The target was the DUF448 domain-containing protein from Brevibacterium.

Target sequence: MCLACRKREPMSRLVRLAVVDESTPHIAVDGQRRLPGRGAWIHPDQRCVDSAVKRSAFRRALRTQAPAGAQLLDDIRRITESR

Starting binder: PPDEVILVFEREPTPAGHYSNILDAFKPDGTSLNQTDKGPVFTEKTLREMAEDMVDFVAEEEGITGLDRDAVLRFLRRARRSGLPRSTARIPVQ

Modelled complex:
């Protein structure tokens, strides 16, 4: 289910995100679906990304205080362009 | 408010040679409530965390406060033992 629009999709149409909990926790794209811990899924679509930023949906879905950093947003955008 | 929640647990192979482990929740009318995912490493601790997350999220986001964590956990344990790619249950809400 997309964390932004809440529509249920096949996992192949969504991007998995996870919190990387190292020295500085951050939200990362998990393109190979191998990162442990809580995940959340989003359409690689700028409308969904923009909505998630506006509504703080990344933090809510992942239950983390880690922000949606510029690198995360850029990484999702690259997937949107390649699809 | 609904009298029950429908849970769907799905497992799919990943490119890294692991499995995705996804728990979905629905109202009886098919409306999506929540989805939770604890990654490919799936232990007893992970099952407990997934059950807790589902209960907490449907209470916080949907106002459904009577979903029993232990019932969700028993479902997840059965789903994991079965090895089936998809499992479904109806869990009463109190």
């Amino acid at each position: 289910m997309c964390l932004a629009c809440r529509k249920r999709e096949p996992m192949s149409r969504l991007v998995r995100l996870a919190v990387v909990d190292e020295s500085t926790p951050h939200i990362a794209v998990d393109g190979q679906r191998r990162l442990p811990g809580r995940g959340a899924w989003i359409h690689p679509d700028q409308r969904c990304v923009d909505s998630a930023v506006k509504r703080s949906a990344f933090r809510r879905a992942l239950r983390t205080q880690a922000p949606a950093g510029a690198q995360l947003l850029d990484d999702i955008r690259r997937i949107t362009e390649s699809r | 408010p609904p009298d029950e929640v429908i849970l769907v647990f799905e497992r799919e192979p990943t490119p890294a040679g692991h499995y995705s482990n996804i728990l979905d929740a629905f109202k009886p009318d098919g409306t999506s409530l929540n989805q939770t995912d604890k990654g490919p490493v799936f232990t007893e601790k992970t099952l407990r965390e997934m059950a807790e997350d589902m209960v907490d999220f449907v209470a916080e986001e949907e106002g459904i406060t009577g979903l029993d964590r232990d019932a969700v956990l028993r479902f997840l344990r059965r789903a994991r033992r079965s090895g089936l790619p998809r499992s479904t249950a109806r869990i009463p809400v109190q």

All structures here were modelled, so every binding effect is a prediction rather than a measurement.

## Mutant 1: V8L and D37N

Together, V8L and D37N were a predicted setback. On binder strand 3, Asp37 had formed a salt bridge with target Arg16 and hydrogen bonds with target Trp41 and Gly39, while Val8 on strand 1 had no steady target contact. The mutant could not be placed reliably. Losing the charge beside Arg16 seemed the likelier cause, though neither substitution was tested alone.

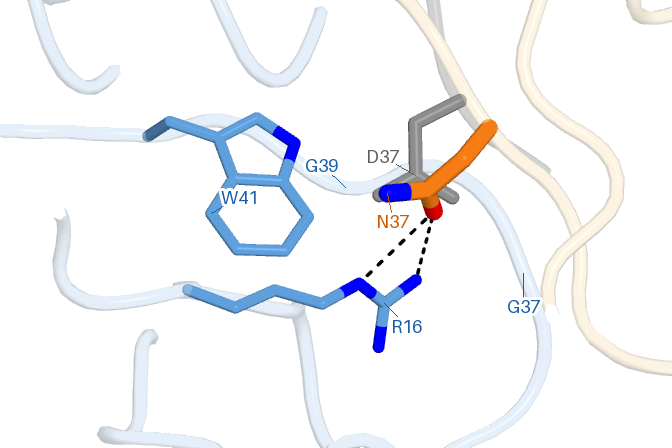
D37N, with the old side chain in gray, the new one in orange, and target Arg16, Gly37, Gly39 and Trp41 in blue. Throughout, dashed lines are the polar contacts of just the one model drawn; the text counts only contacts that most of the models share.

## Mutant 2: S32N and E62R

When S32N and E62R went into the binder, predicted affinity fell. Loop residue Ser32 had only grazed target Met1 and Arg6, whereas Glu62 on helix 1 had formed a salt bridge with Arg6. The new binding geometry was uncertain. Reversing a charge next to arginine could explain the loss, but Asn32 may have contributed.

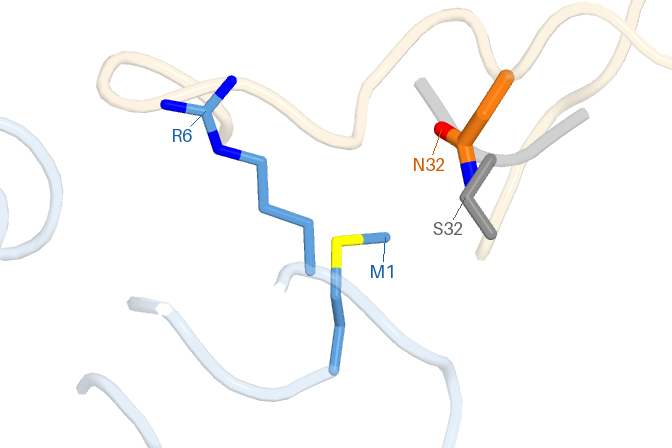
S32N beside target Met1 and Arg6.

## Mutant 3: I22L

Computed binding for I22L was essentially unaltered, and the substitution was not kept. Ile22 on binder strand 2 had rested against target Met11 and Trp41; leucine retained only Met11. Elsewhere, binder Pro15 gained contact with target Arg33, and binder Gly39 lost its backbone hydrogen bond to target Gly37. These changes may have roughly cancelled.

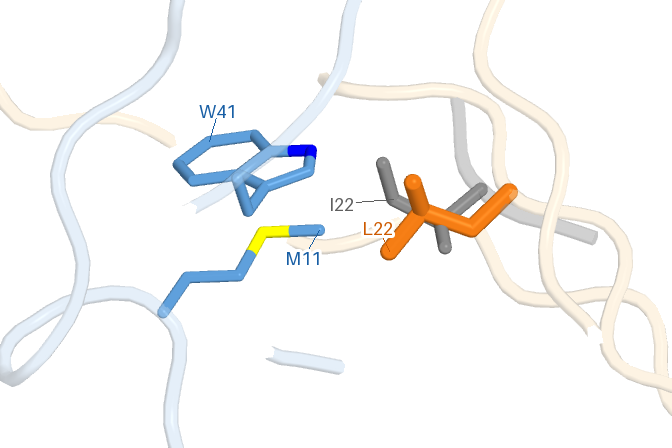
I22L with target Met11 and Trp41.

## Mutant 4: Q35D

Adding Q35D was predicted to weaken binding. Gln35 on binder strand 3 had lain against target Met1 and hydrogen-bonded to its backbone. No dependable arrangement emerged for the mutant, but aspartate is shorter and lacks glutamine's amide donor, so it probably could not preserve that interaction.

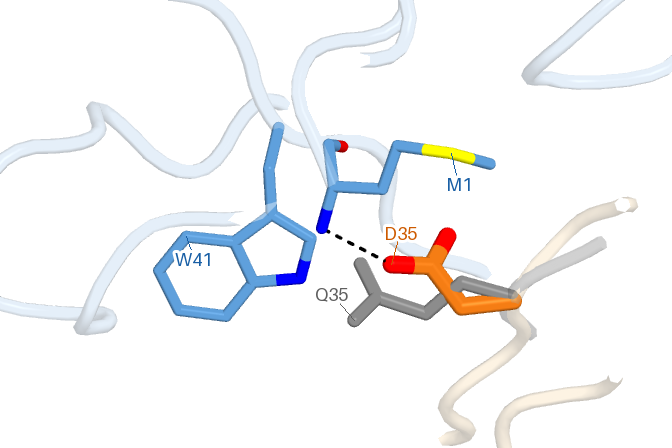
Q35D near target Met1 and Trp41.

## Mutant 5: Q35F and P40W

The pair Q35F and P40W amounted to a setback in the predictions. Phenylalanine could not supply the side-chain hydrogen bond from binder Gln35 to target Met1, and tryptophan replaced a compact, rigid loop proline that had leaned on target Arg34. Either change could have hurt, and the modelled complex was too uncertain to show their new contacts.

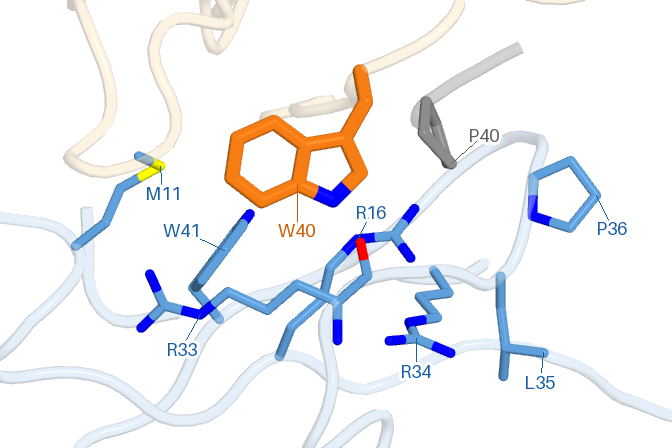
P40W among target residues including Arg33, Arg34, Leu35 and Pro36.

## Mutant 6: T14S and D56N

With T14S and D56N in the binder, predicted affinity roughly held, and neither was retained. Thr14 on strand 1 had touched target Arg33, and Asp56 on helix 1 had formed a salt bridge with target Arg63. The mutant's placement was unresolved, so the contacts did not explain why losing a methyl group and a charge was tolerated.

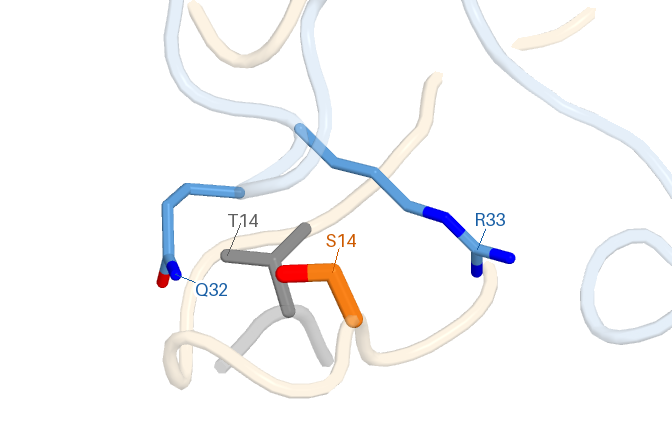
T14S beside target Gln32 and Arg33.

## Mutant 7: S20L and S32F

The calculations for S20L with S32F gave tighter binding. On binder strand 2, Ser20 had contacted target Met11, whereas Leu20 lay against target Arg16, Arg33 and Trp41. In the binder loop, Phe32 replaced serine's glancing contact with packing against target Met1 and Arg8.

Both larger side chains plausibly buried more nonpolar surface, which arginine also offers along its stem. That apparently outweighed the lost packing of binder Ile22 on target Trp41 and binder Gln35 on target Met1. The credit could not be divided, and both substitutions entered the working design.

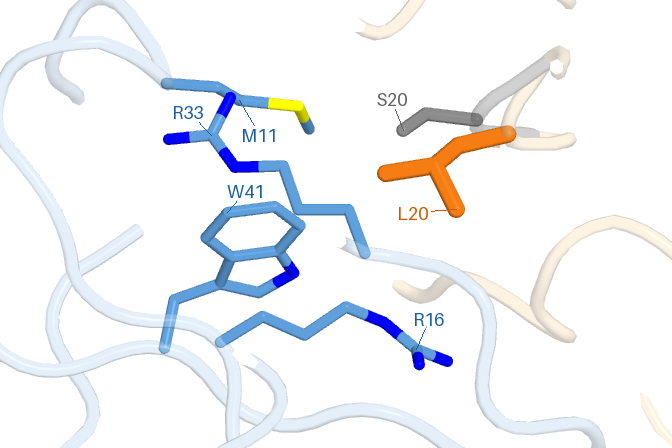
S20L with target Met11, Arg16, Arg33 and Trp41.

## Mutant 8: L33E

Adding L33E to the working design made modelled binding weaker. Leu33 on binder strand 3 had hydrogen-bonded to target Arg6 through its backbone, which glutamate could in principle also do. With no trustworthy structure for the mutant, the contacts left this loss unexplained.

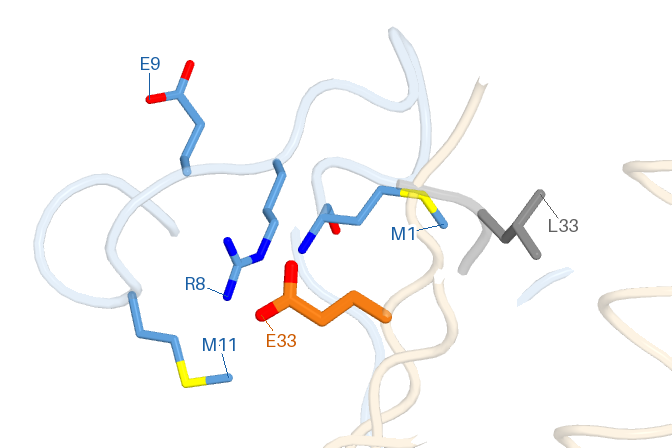
L33E laid onto the earlier design's pose, near target Met1, Arg8, Glu9 and Met11.

## Mutant 9: F26S

F26S came out as a predicted setback. Phe26 on binder strand 2 had packed against target Arg8, and serine made no lasting contact with the target. An aromatic ring gives arginine a broad surface to lie on, which serine was probably too small to replace.

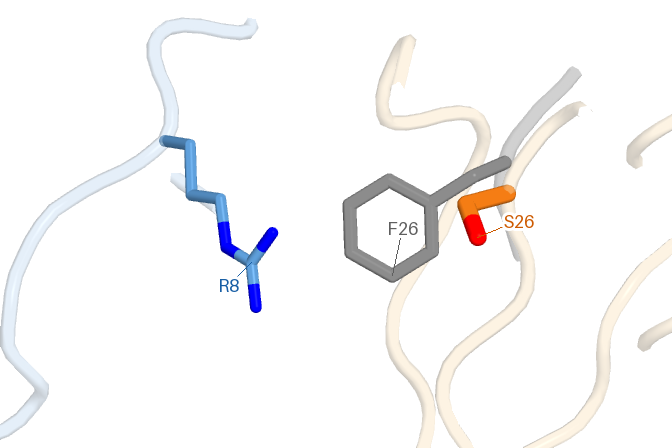
F26S beside target Arg8.

## Mutant 10: E12M

When E12M was introduced, computed affinity stayed about level. Both glutamate and methionine at this position on binder strand 1 rested against target Met11. A more hydrophobic partner seemed to add little there, and the working design kept Glu12.

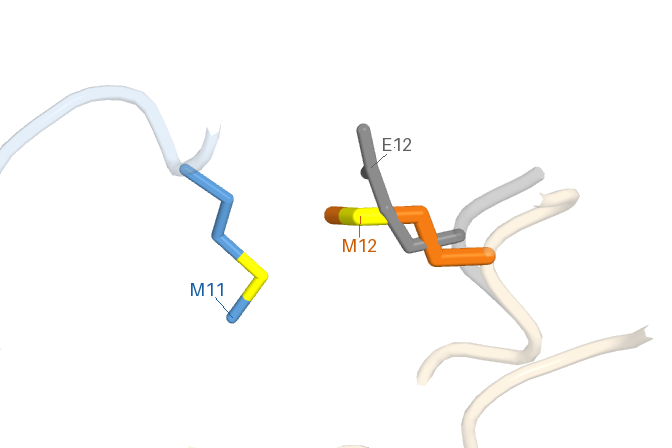
E12M next to target Met11.

## Mutant 11: D37W

Computed binding for D37W was far weaker. The substitution removed the binder carboxylate that had engaged target Arg16 and Trp41, and put a bulky ring where Asp37 had fitted against target Gly39. No reliable docking emerged. Along with the earlier mutant containing D37N, this suggested a need for both small size and negative charge.

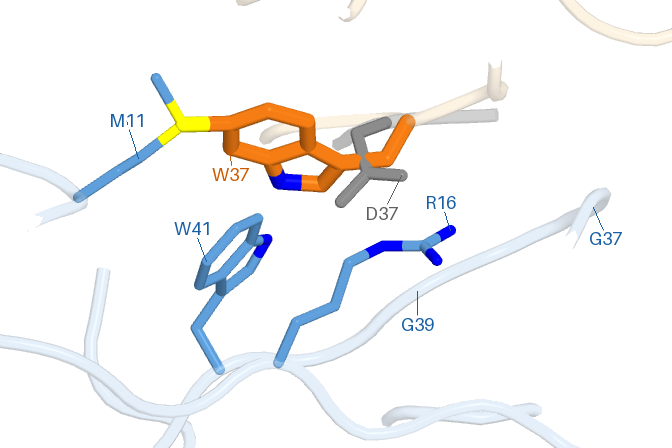
D37W among target Met11, Arg16, Gly37, Gly39 and Trp41.

## Mutant 12: E60W

Adding E60W was predicted to tighten binding, and it joined the working design. Glu60 on binder helix 1 had formed a salt bridge with target Arg63; tryptophan instead lay against target Arg60. Binder Asp37 also gained a hydrogen bond to the backbone of target Gly39, and binder Phe57 met target Ala61. The indole's contact with arginine, together with these adjustments, apparently more than repaid the lost ion pair.

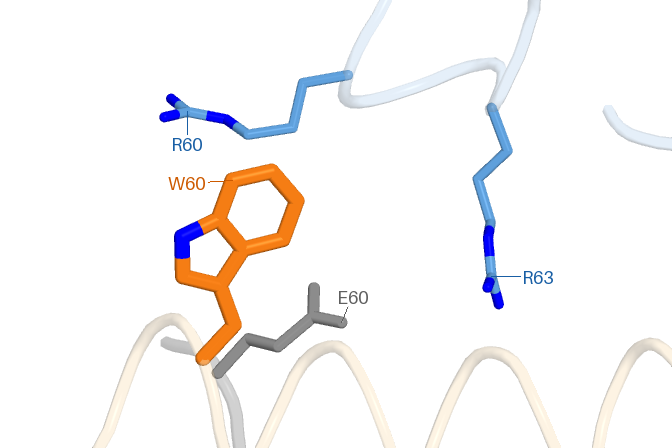
E60W with target Arg60 and Arg63.

## Mutant 13: N34L and E49H

Combining N34L and E49H was a large predicted setback. Asn34 on binder strand 3 had hydrogen-bonded to target Arg6, while Glu49 on helix 1 had only brushed target Arg38. Losing a polar partner for one arginine and a negative charge near the other could both have mattered, but the mutant's position was uncertain and the effects were not separated.

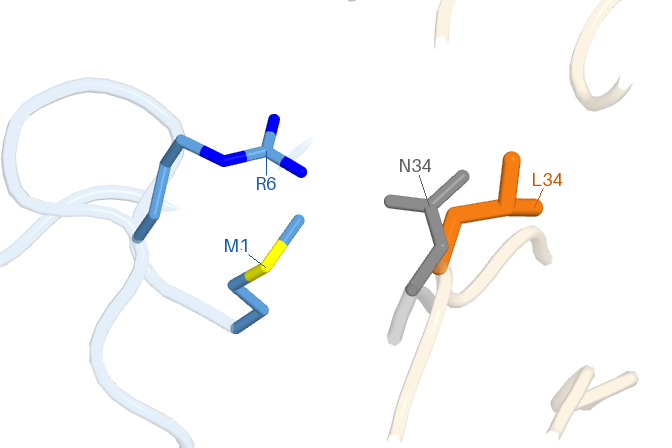
N34L beside target Met1 and Arg6.

## Mutant 14: E52R

When E52R went into the binder, predicted affinity fell sharply. Glu52 on helix 1 had made only marginal contact with target Arg63, and the mutant had no well-defined binding mode. Direct contacts did not account for so large a loss; longer-range repulsion from the arginine-rich target surface was one possibility.

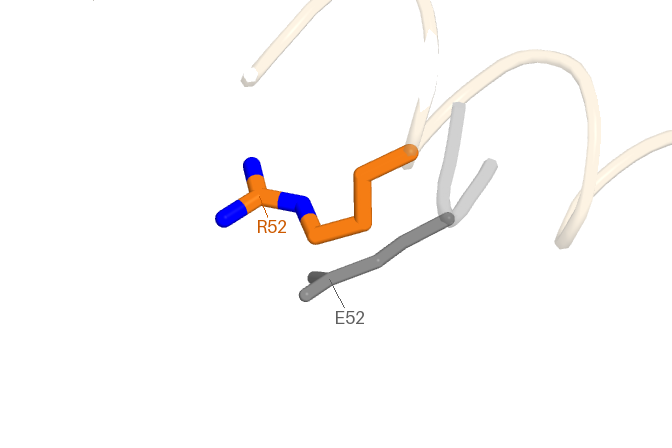
E52R, with no target residue close enough to be drawn.

## Mutant 15: E62D

The calculations for E62D gave much tighter binding, and it was carried forward. Although Glu62 on binder helix 1 had paired with target Arg6 in the starting design, it scarcely reached that residue in the working design. Aspartate made the salt bridge, perhaps because its shorter side chain held the charge in a better position. The gain came even though binder Phe57 left target Ala61 and binder Glu61 lost its salt bridge to target Arg60.

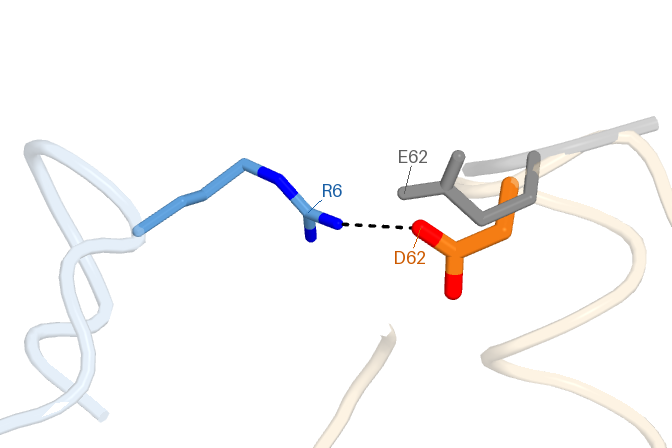
E62D next to target Arg6.

## Mutant 16: H18G

Adding H18G made little difference to predicted binding, and it was not adopted. His18 on binder strand 2 had rested on target Arg34, while glycine made no persistent contact. Binder Ala16 took up packing against the same arginine, which may have compensated.

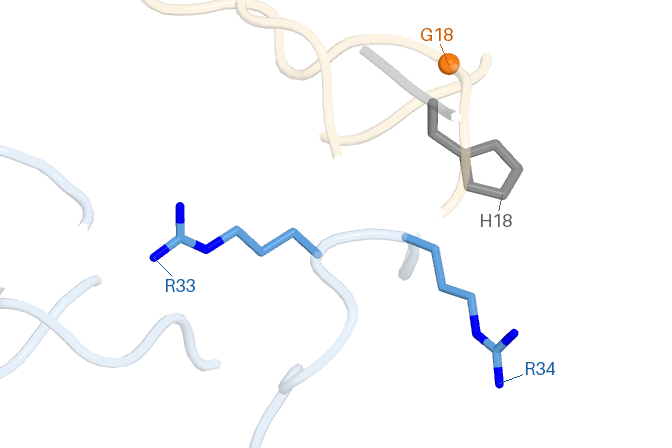
H18G near target Arg33 and Arg34.

## Mutant 17: F57Y

F57Y was a setback in modelled binding. Phe57 on binder helix 1 had packed against target Arg63, whereas tyrosine hydrogen-bonded to the backbone of target Ala61. Satisfying the hydroxyl may have drawn the ring away from more useful packing, and Phe57 stayed.

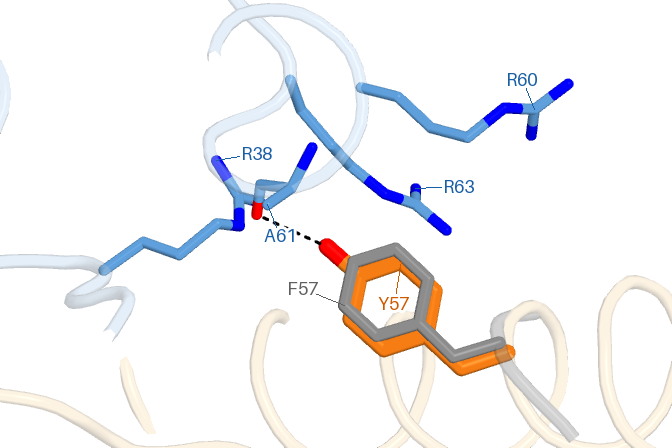
F57Y among target Arg38, Arg60, Ala61 and Arg63.

## The final design

The best design of the series carried S20L, S32F, E60W and E62D, and was predicted to bind far better than the starting binder. Its interface was modelled with confidence.

Final binder: PPDEVILVFEREPTPAGHYLNILDAFKPDGTFLNQTDKGPVFTEKTLREMAEDMVDFVAWEDGITGLDRDAVLRFLRRARRSGLPRSTARIPVQ

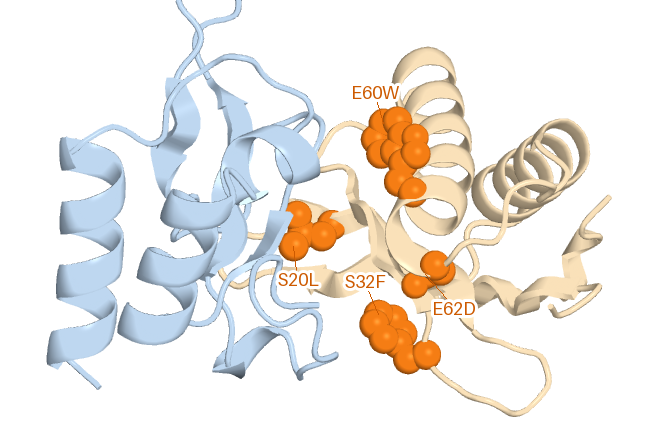
The whole final complex, with the target in pale blue, the binder in pale orange, and side chains that differ from the start as orange spheres.

## What this target wanted

The predictions favored a binder that met this arginine-rich surface with well-placed carboxylates. The clearest cases were binder Asp37, against target Arg16, Gly39 and Trp41, and binder Asp62, against target Arg6. In the final model, binder Asp24 also paired with target Arg8, Asp53 with target Arg38 and Arg63, and Glu61 with target Arg6. The charge on binder Asp56 appeared more dispensable.

They also favored nonpolar and aromatic packing along those arginines: binder Phe26 on target Arg8, and binder Phe57 and Trp60 on target Arg63, where the tryptophan finally settled. Binder Leu20 and Phe32, supported only as a pair, covered the target patches around Trp41 and Met1. On binder strand 3, the amides of Gln35 and, less certainly, Asn34 seemed worth preserving for their hydrogen bonds.

The changes to avoid in the binder were bulk at position 37, a small polar residue at 26, a ring hydroxyl at 57, and arginine at 52 or probably 62. Negative charge did not help everywhere, since acids at 33 and 35 weakened predicted binding and tryptophan outperformed glutamate at 60. Positions 12, 14, 18 and 22 tolerated the substitutions tried, with no clear gain.